# Side-chain replacements in a minibinder against 6-carboxy-5,6,7,8-tetrahydropterin synthase

The target is bacterial 6-carboxy-5,6,7,8-tetrahydropterin synthase.

Target sequence: MNKLICKSFTFEAAHNLTTTTNDKNKNIHGHSFHVKIYIKGEVKKNGMIVDFFILDKTVKKLKDKLDHSYLNDIKEIKTPTLENIGSWIWKQIKPTLKNLYKVDVARKTCGESFSIFK

Starting binder sequence: MTPRERYNALRAEARRAAAEVKRRHPGMPRESVETDGRIVEAVPDDKPATEQDVRKLARFLELLRQLLRQQ

Structure prediction before any mutation:
Amino acid sequence: MNKLICKSFTFEAAHNLTTTTNDKNKNIHGHSFHVKIYIKGEVKKNGMIVDFFILDKTVKKLKDKLDHSYLNDIKEIKTPTLENIGSWIWKQIKPTLKNLYKVDVARKTCGESFSIFK
Amino acid sequence: MTPRERYNALRAEARRAAAEVKRRHPGMPRESVETDGRIVEAVPDDKPATEQDVRKLARFLELLRQLLRQQ
């Protein structure tokens, strides 16, 4: 039986995915991004798969970089598509949390999402 | 000026720029208008503003002004 815990958060950031479009409201404006982080494992003797405090600290570090930023300025993300944002988040978490199972990144207002998992 | 004082001055400018973007683009989705507002208001008065917060807001103000110039 697979056991997962999930920590979610939201951040607001600006991005530009096209260089020239006149009918997309000038390309540069804010979006709200919804992120879910899943950790897989067994419940240990302390009753936890992982302490949510560690997840809270991880989320704070991610939000310090992502929230109210211009994502195009984060060079490691490259073009700030959902795919690249999600992949970057995975790379930020995996070294600290080896049992990372899945990262979801979504823009709920347009029904679009990206998932990366192993 | 302290980072908080610089942030507050930029926020006043960003509020005006965001309002002008909204005025010039009445078809802009409500969710985008609200999200722009949350970016401008990201650091509330009861929290310290960092140098990074100042740089992020200055960058967003620059982007808003670029949108206004494209008219």

All structures and outcomes described here are computed predictions, not measurements.

## 1. H25Y+V43H

The H25Y+V43H candidate is predicted to be a far worse binder than the starting design. Both replaced residues sit in loops, His25 grazing target Lys26 and Val43 grazing target His68. The candidate cannot be placed reliably on the target, and such light contacts do not explain the loss.

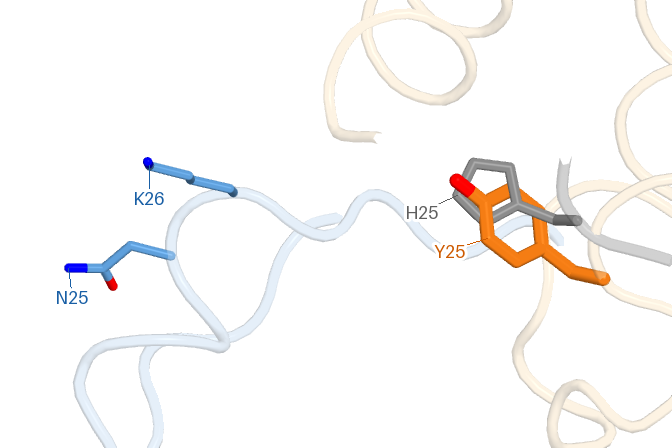
H25Y beside target Asn25 and Lys26, with the old side chain gray, the new one orange and target residues blue. Each close-up shows one of several predicted models, with close polar atoms joined by dashes; the description keeps to bonds found in a majority of the models.

## 2. T35V

Put simply, T35V leaves the binder sticking about as tightly as before in the prediction. Valine, similar in size to threonine but nonpolar, keeps this second-helix position against target Glu12, Gly30 and His31 and adds target Ser32. Elsewhere, a hydrogen bond to target Gly30 appears and one to target His68 disappears. Gains and losses may cancel, and the replacement is not kept.

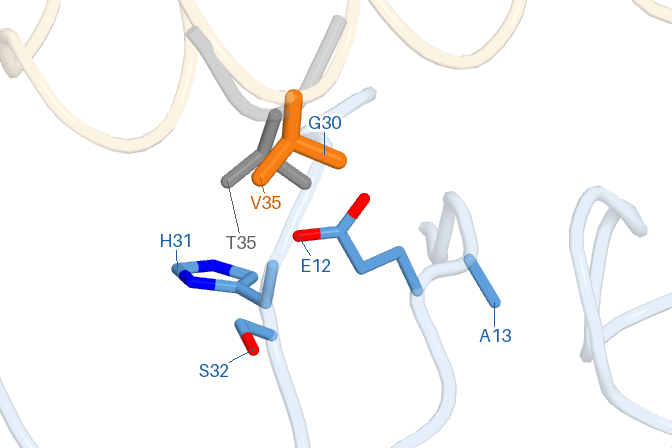
T35V with target Glu12, Gly30, His31 and Ser32.

## 3. I39H+L67Y

The I39H+L67Y change hurts predicted binding. In the current lead, second-helix Ile39 rests against target Glu12, Ala13 and His68, while third-helix Leu67 only skims target Asn25 and Ile28. Polar histidine may suit the isoleucine site poorly, but no dependable complex emerges and neither replacement is tested alone.

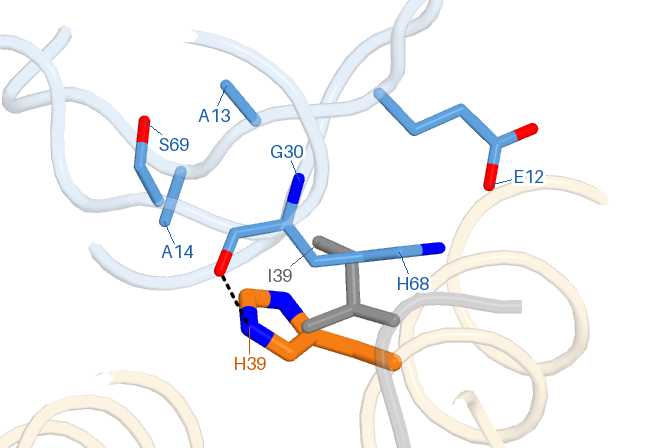
I39H with target Glu12, Ala13 and His68.

## 4. K56D

The verdict on K56D is much poorer predicted binding. Lys56, in the third helix, hydrogen-bonds to the backbone of target Asp64 and Asp67 and lies against target His68 and Ser69. The candidate's placement is uncertain, but short, negative aspartate cannot donate such bonds and is probably repelled by this acidic stretch.

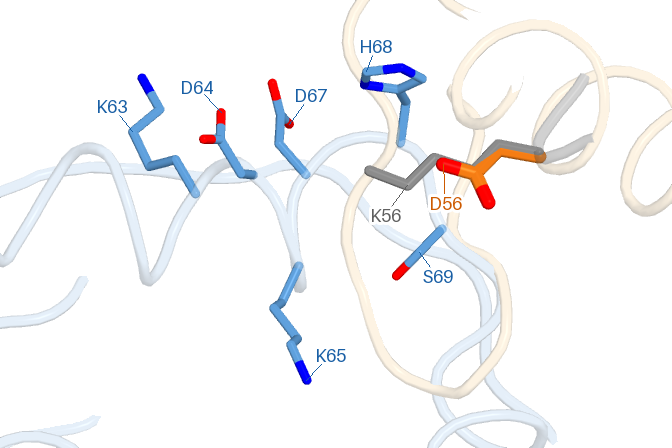
K56D laid onto the earlier design's pose, near target Asp64, Asp67 and His68.

## 5. V43K+R59K

The V43K+R59K candidate is modelled as a far worse binder than the current lead and has no reliable placement. Third-helix Arg59 lies against target Tyr70 and forms a salt bridge with target Asp73. Lysine keeps the charge but lacks the flat guanidinium group, which may matter, although the new charge at loop position 43 could also be responsible.

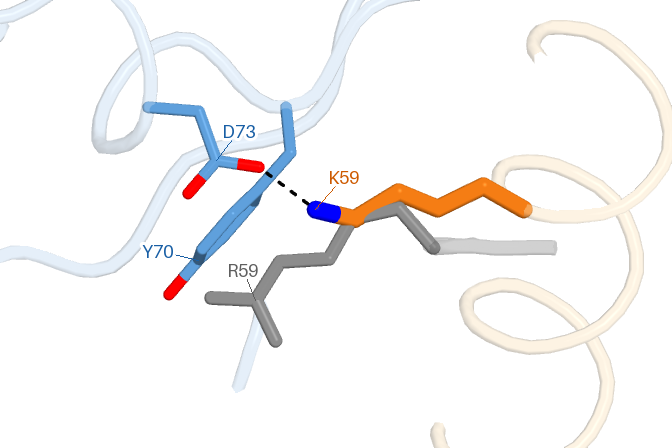
R59K with target Tyr70 and Asp73.

## 6. M28I+I39T

In short, M28I+I39T is expected to make the binder stick much less tightly. Met28 normally reaches from a loop to target His29, and Ile39 covers target Glu12, Ala13 and His68. Both new side chains are shorter and may give up packing, though the modelled complex is too uncertain to show it.

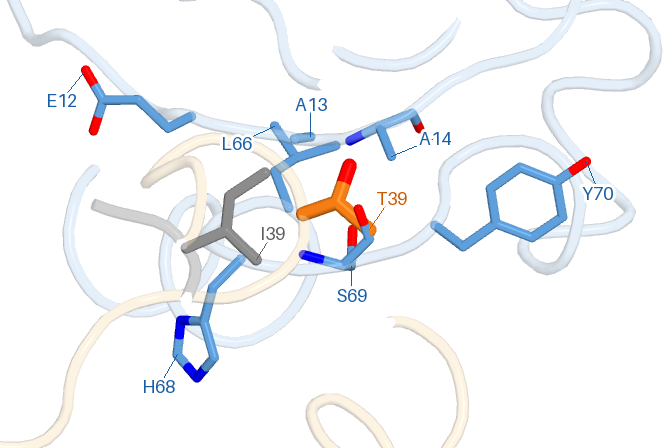
I39T laid onto the earlier design's pose, near target Glu12, Ala13 and His68.

## 7. T35Y+L67E

The T35Y+L67E change severely hurts computed binding. Tyrosine may be too bulky for the place Thr35 occupies against target Glu12, Gly30 and His31, while glutamate puts a charge where Leu67 brushes target Ile28. No trustworthy arrangement is found, and either replacement could be the cause.

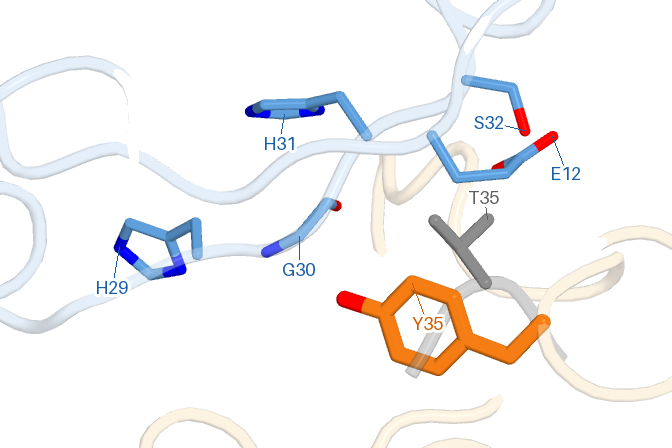
T35Y with target Glu12, Gly30 and His31.

## 8. S32R+R59K

For S32R+R59K, the result is much poorer predicted binding, without a dependable complex. Binder Ser32, in the second helix, lightly meets target His29 and Gly30, where arginine may lack room. Both candidates containing R59K fare badly, which suggests, without proving, that Arg59 is better suited to target Tyr70 and Asp73.

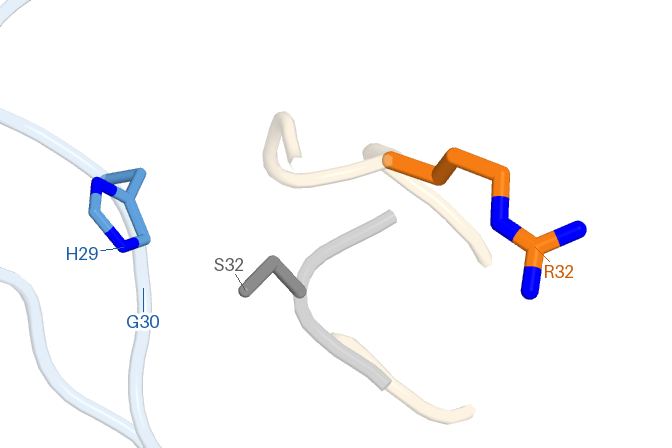
S32R laid onto the earlier design's pose, near target His29 and Gly30.

## 9. R59L+L67F

The R59L+L67F candidate is predicted to be a worse binder than the current lead. Leucine cannot reproduce the salt bridge from Arg59 to target Asp73, and phenylalanine enlarges a peripheral residue near target Ile28. The missing charge is a plausible cause, but the candidate's position is unresolved.

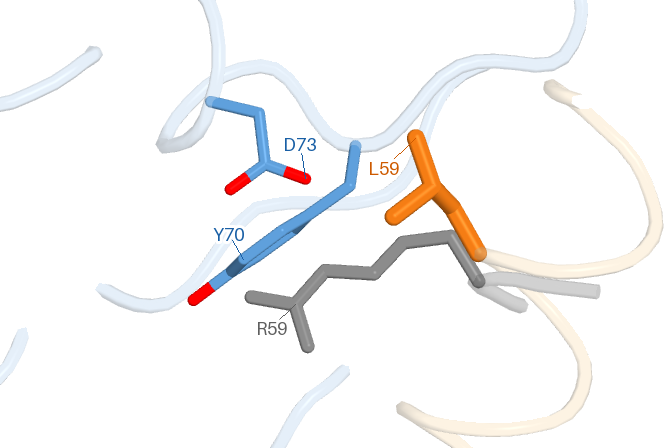
R59L with target Tyr70 and Asp73.

## 10. A42Q+Q70E

Put simply, A42Q+Q70E loosens the binder's predicted hold. Loop residue Ala42 sits against target His68, where glutamine may be crowded. Third-helix Gln70 has no lasting contact with the target, so contacts cannot explain any part it plays. No reliable complex results, and the starting design remains the current lead.

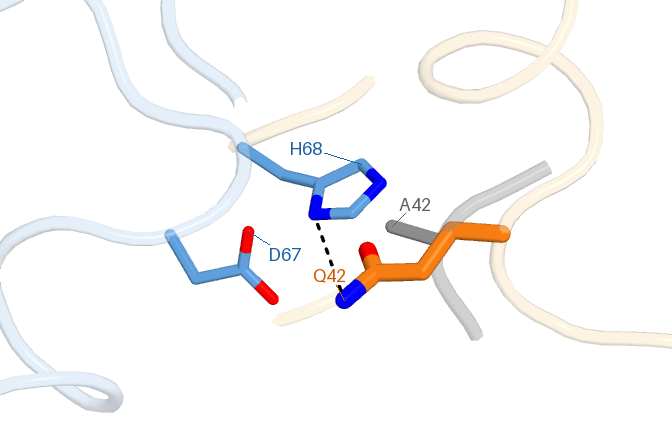
A42Q with target Asp67 and His68.

## 11. S32T+D36F

The S32T+D36F change greatly helps predicted binding. Previously, second-helix Asp36 hydrogen-bonds to the backbone of target Gly30. Now Thr32 bonds to that backbone and leans on target His29, while Phe36 lies against target Ile28 and His29. Binder Glu31 and Arg38 gain hydrogen bonds to target His31 and Ser32, respectively, although binder Thr35 loses touch with target Glu12.

The pair appears to add nonpolar packing while keeping the backbone's polar group satisfied, but neither replacement can be credited alone. This candidate becomes the current lead.

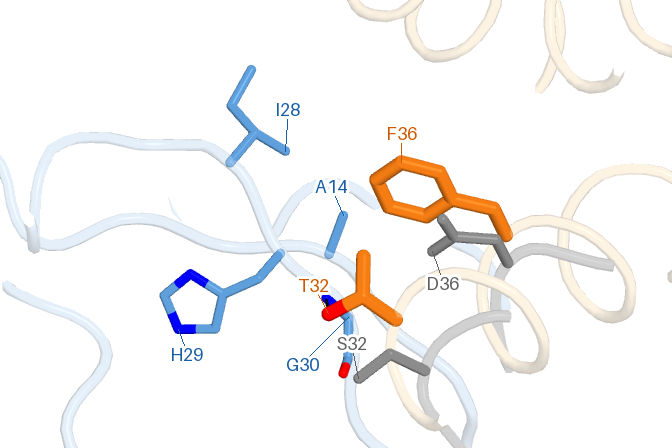
S32T+D36F with target Ile28, His29 and Gly30.

## 12. A42S+L63R

The verdict on A42S+L63R is much poorer modelled binding. Third-helix Leu63 spans target Ile28 and Tyr70, whereas arginine keeps the tyrosine contact, leaves the isoleucine and forms a salt bridge with target Asp73. Ser42 still meets target His68, but binder Phe36 parts from target His29. The new salt bridge apparently cannot make up for the lost packing.

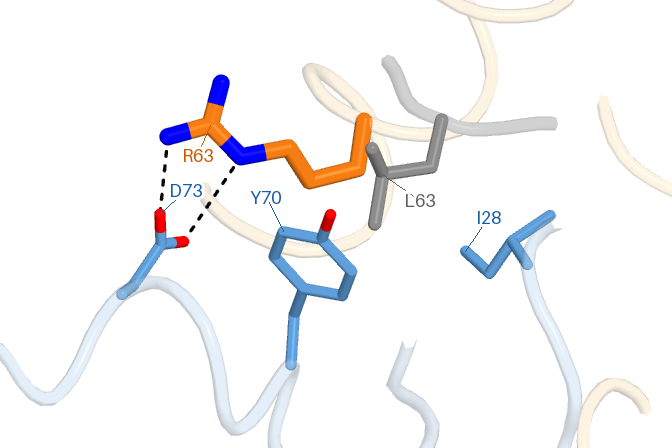
L63R with target Ile28, Tyr70 and Asp73.

## 13. L63F

The L63F candidate is computed to be a far worse binder than the current lead. Like arginine, phenylalanine keeps target Tyr70 but loses target Ile28, and binder Phe36 again leaves target His29. New contacts elsewhere, including with target Ala14 and Asn25, do not compensate. The site seems to need leucine's shape as well as its hydrophobicity.

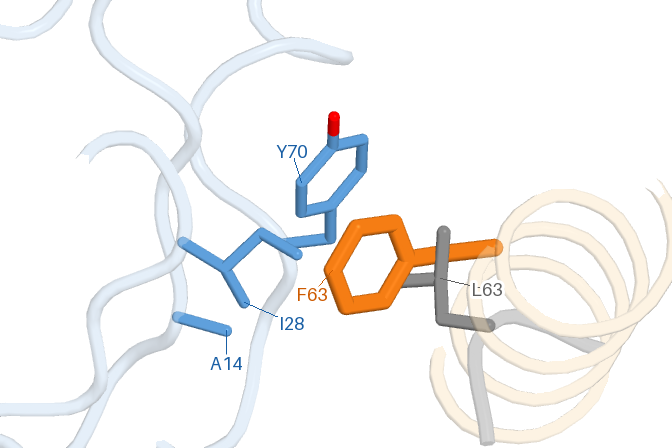
L63F with target Ala14, Ile28 and Tyr70.

## 14. I39V+L63Y

In short, I39V+L63Y is predicted to make the binder stick much less tightly. Valine trims the side chain facing target Ala13 and His68, and tyrosine puts a ring where Leu63 meets target Ile28 and Tyr70. The complex is unresolved, but the L63F result suggests that the ring contributes to the loss.

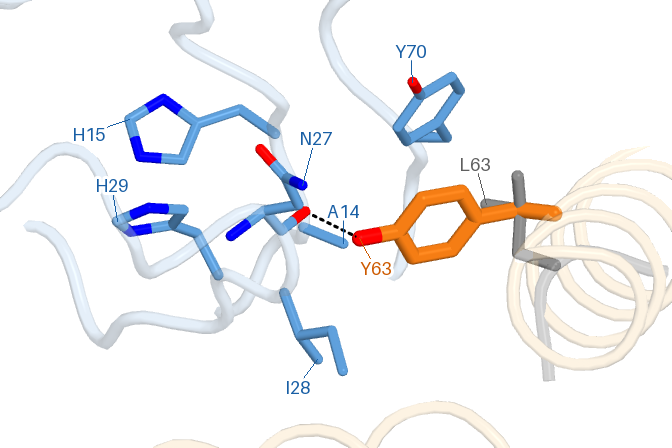
L63Y with target Ile28, His29 and Tyr70.

## 15. T35V

The T35V change, now made alongside Thr32 and Phe36, helps predicted binding. In the current lead, Thr35 rests only on target Gly30 and His31, and valine restores contact with target Glu12, although hydrogen bonds to target Ser32 and His68 lapse elsewhere. The starting threonine already has that Glu12 contact, which may explain why the same replacement is neutral there. Val35 is carried forward.

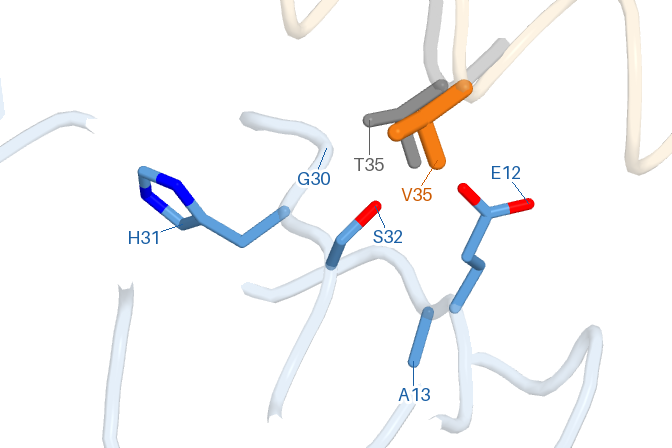
T35V with target Glu12, Gly30 and His31.

## 16. E31L

For E31L, the result is poorer predicted binding. Second-helix Glu31 hydrogen-bonds to target His31, Thr109 and the backbone of target Ser32. The leucine side chain can form none of these bonds and merely grazes the patch, which probably accounts for the decline. Glu31 stays.

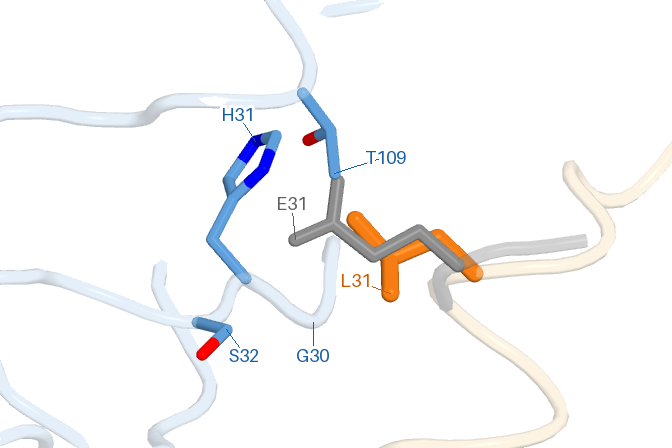
E31L with target His31, Ser32 and Thr109.

## 17. F60M+Q66W

The F60M+Q66W candidate is predicted to be a better binder than the current lead. In the third helix, Gln66 only brushes target Ile28, whereas tryptophan settles against it, and Met60 gives up the faint contact of Phe60 with target Ala14. Binder Pro29 also comes to rest on target His29. Covering the isoleucine with a broad ring plausibly helps, but the replacements are not tested separately. Both are kept.

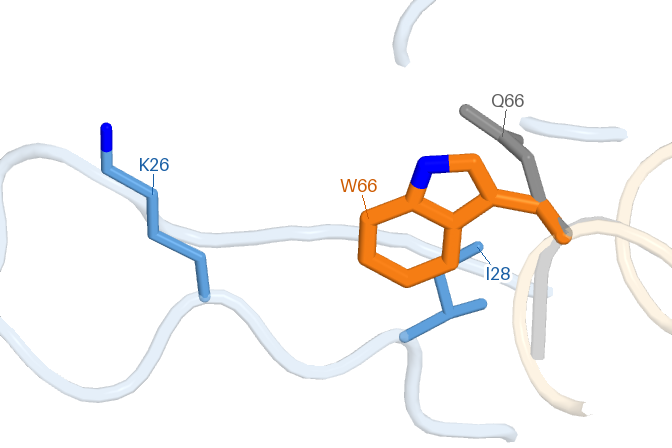
Q66W with target Lys26 and Ile28.

## The resulting design and what the target favors

The best design overall carries S32T+T35V+D36F+F60M+Q66W. It is predicted to bind far better than the starting design, and its interface is modelled with confidence.

Final binder sequence: MTPRERYNALRAEARRAAAEVKRRHPGMPRETVEVFGRIVEAVPDDKPATEQDVRKLARMLELLRWLLRQQ

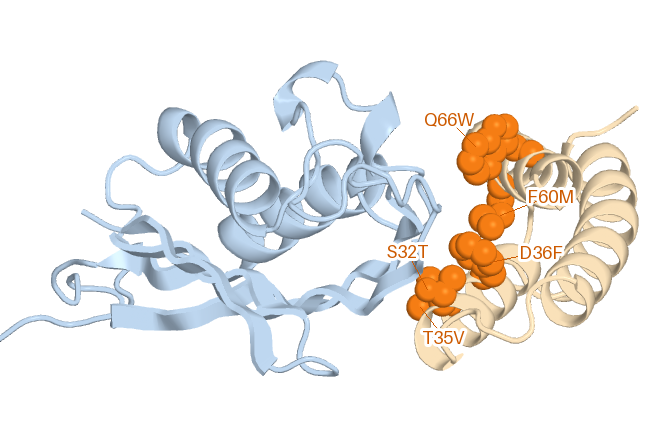
The whole final complex, with the target pale blue, the binder pale orange and side chains that differ from the start as orange spheres.

The predictions favor nonpolar cover over target Ile28 and His29, supplied by binder Pro29, Phe36, Leu63 and Trp66. Beside this patch they favor compact side chains: Thr32 bonding to the backbone of target Gly30, and Val35 against target Glu12, Gly30 and His31. Binder Ile39 and Ala42 extend the packing to target His68. The evidence for Thr32, Phe36 and Trp66 comes only from paired replacements.

Charged binder residues anchor the rest of the modelled interface. Glu31 bonds to target His31 and Thr109, Arg38 pairs with target Glu12, Lys56 reaches the backbone of target Asp64 and Asp67, and Arg59 pairs with target Asp73.

Single replacements argue against an acid at binder position 56, an aromatic ring at 63 and a nonpolar residue at 31. Paired replacements caution, less directly, against bulk at 32, 35 or 42 and against replacing Ile39 or Arg59. Overall, the predictions favor adding well-fitted packing around target Ile28 while preserving the polar anchors.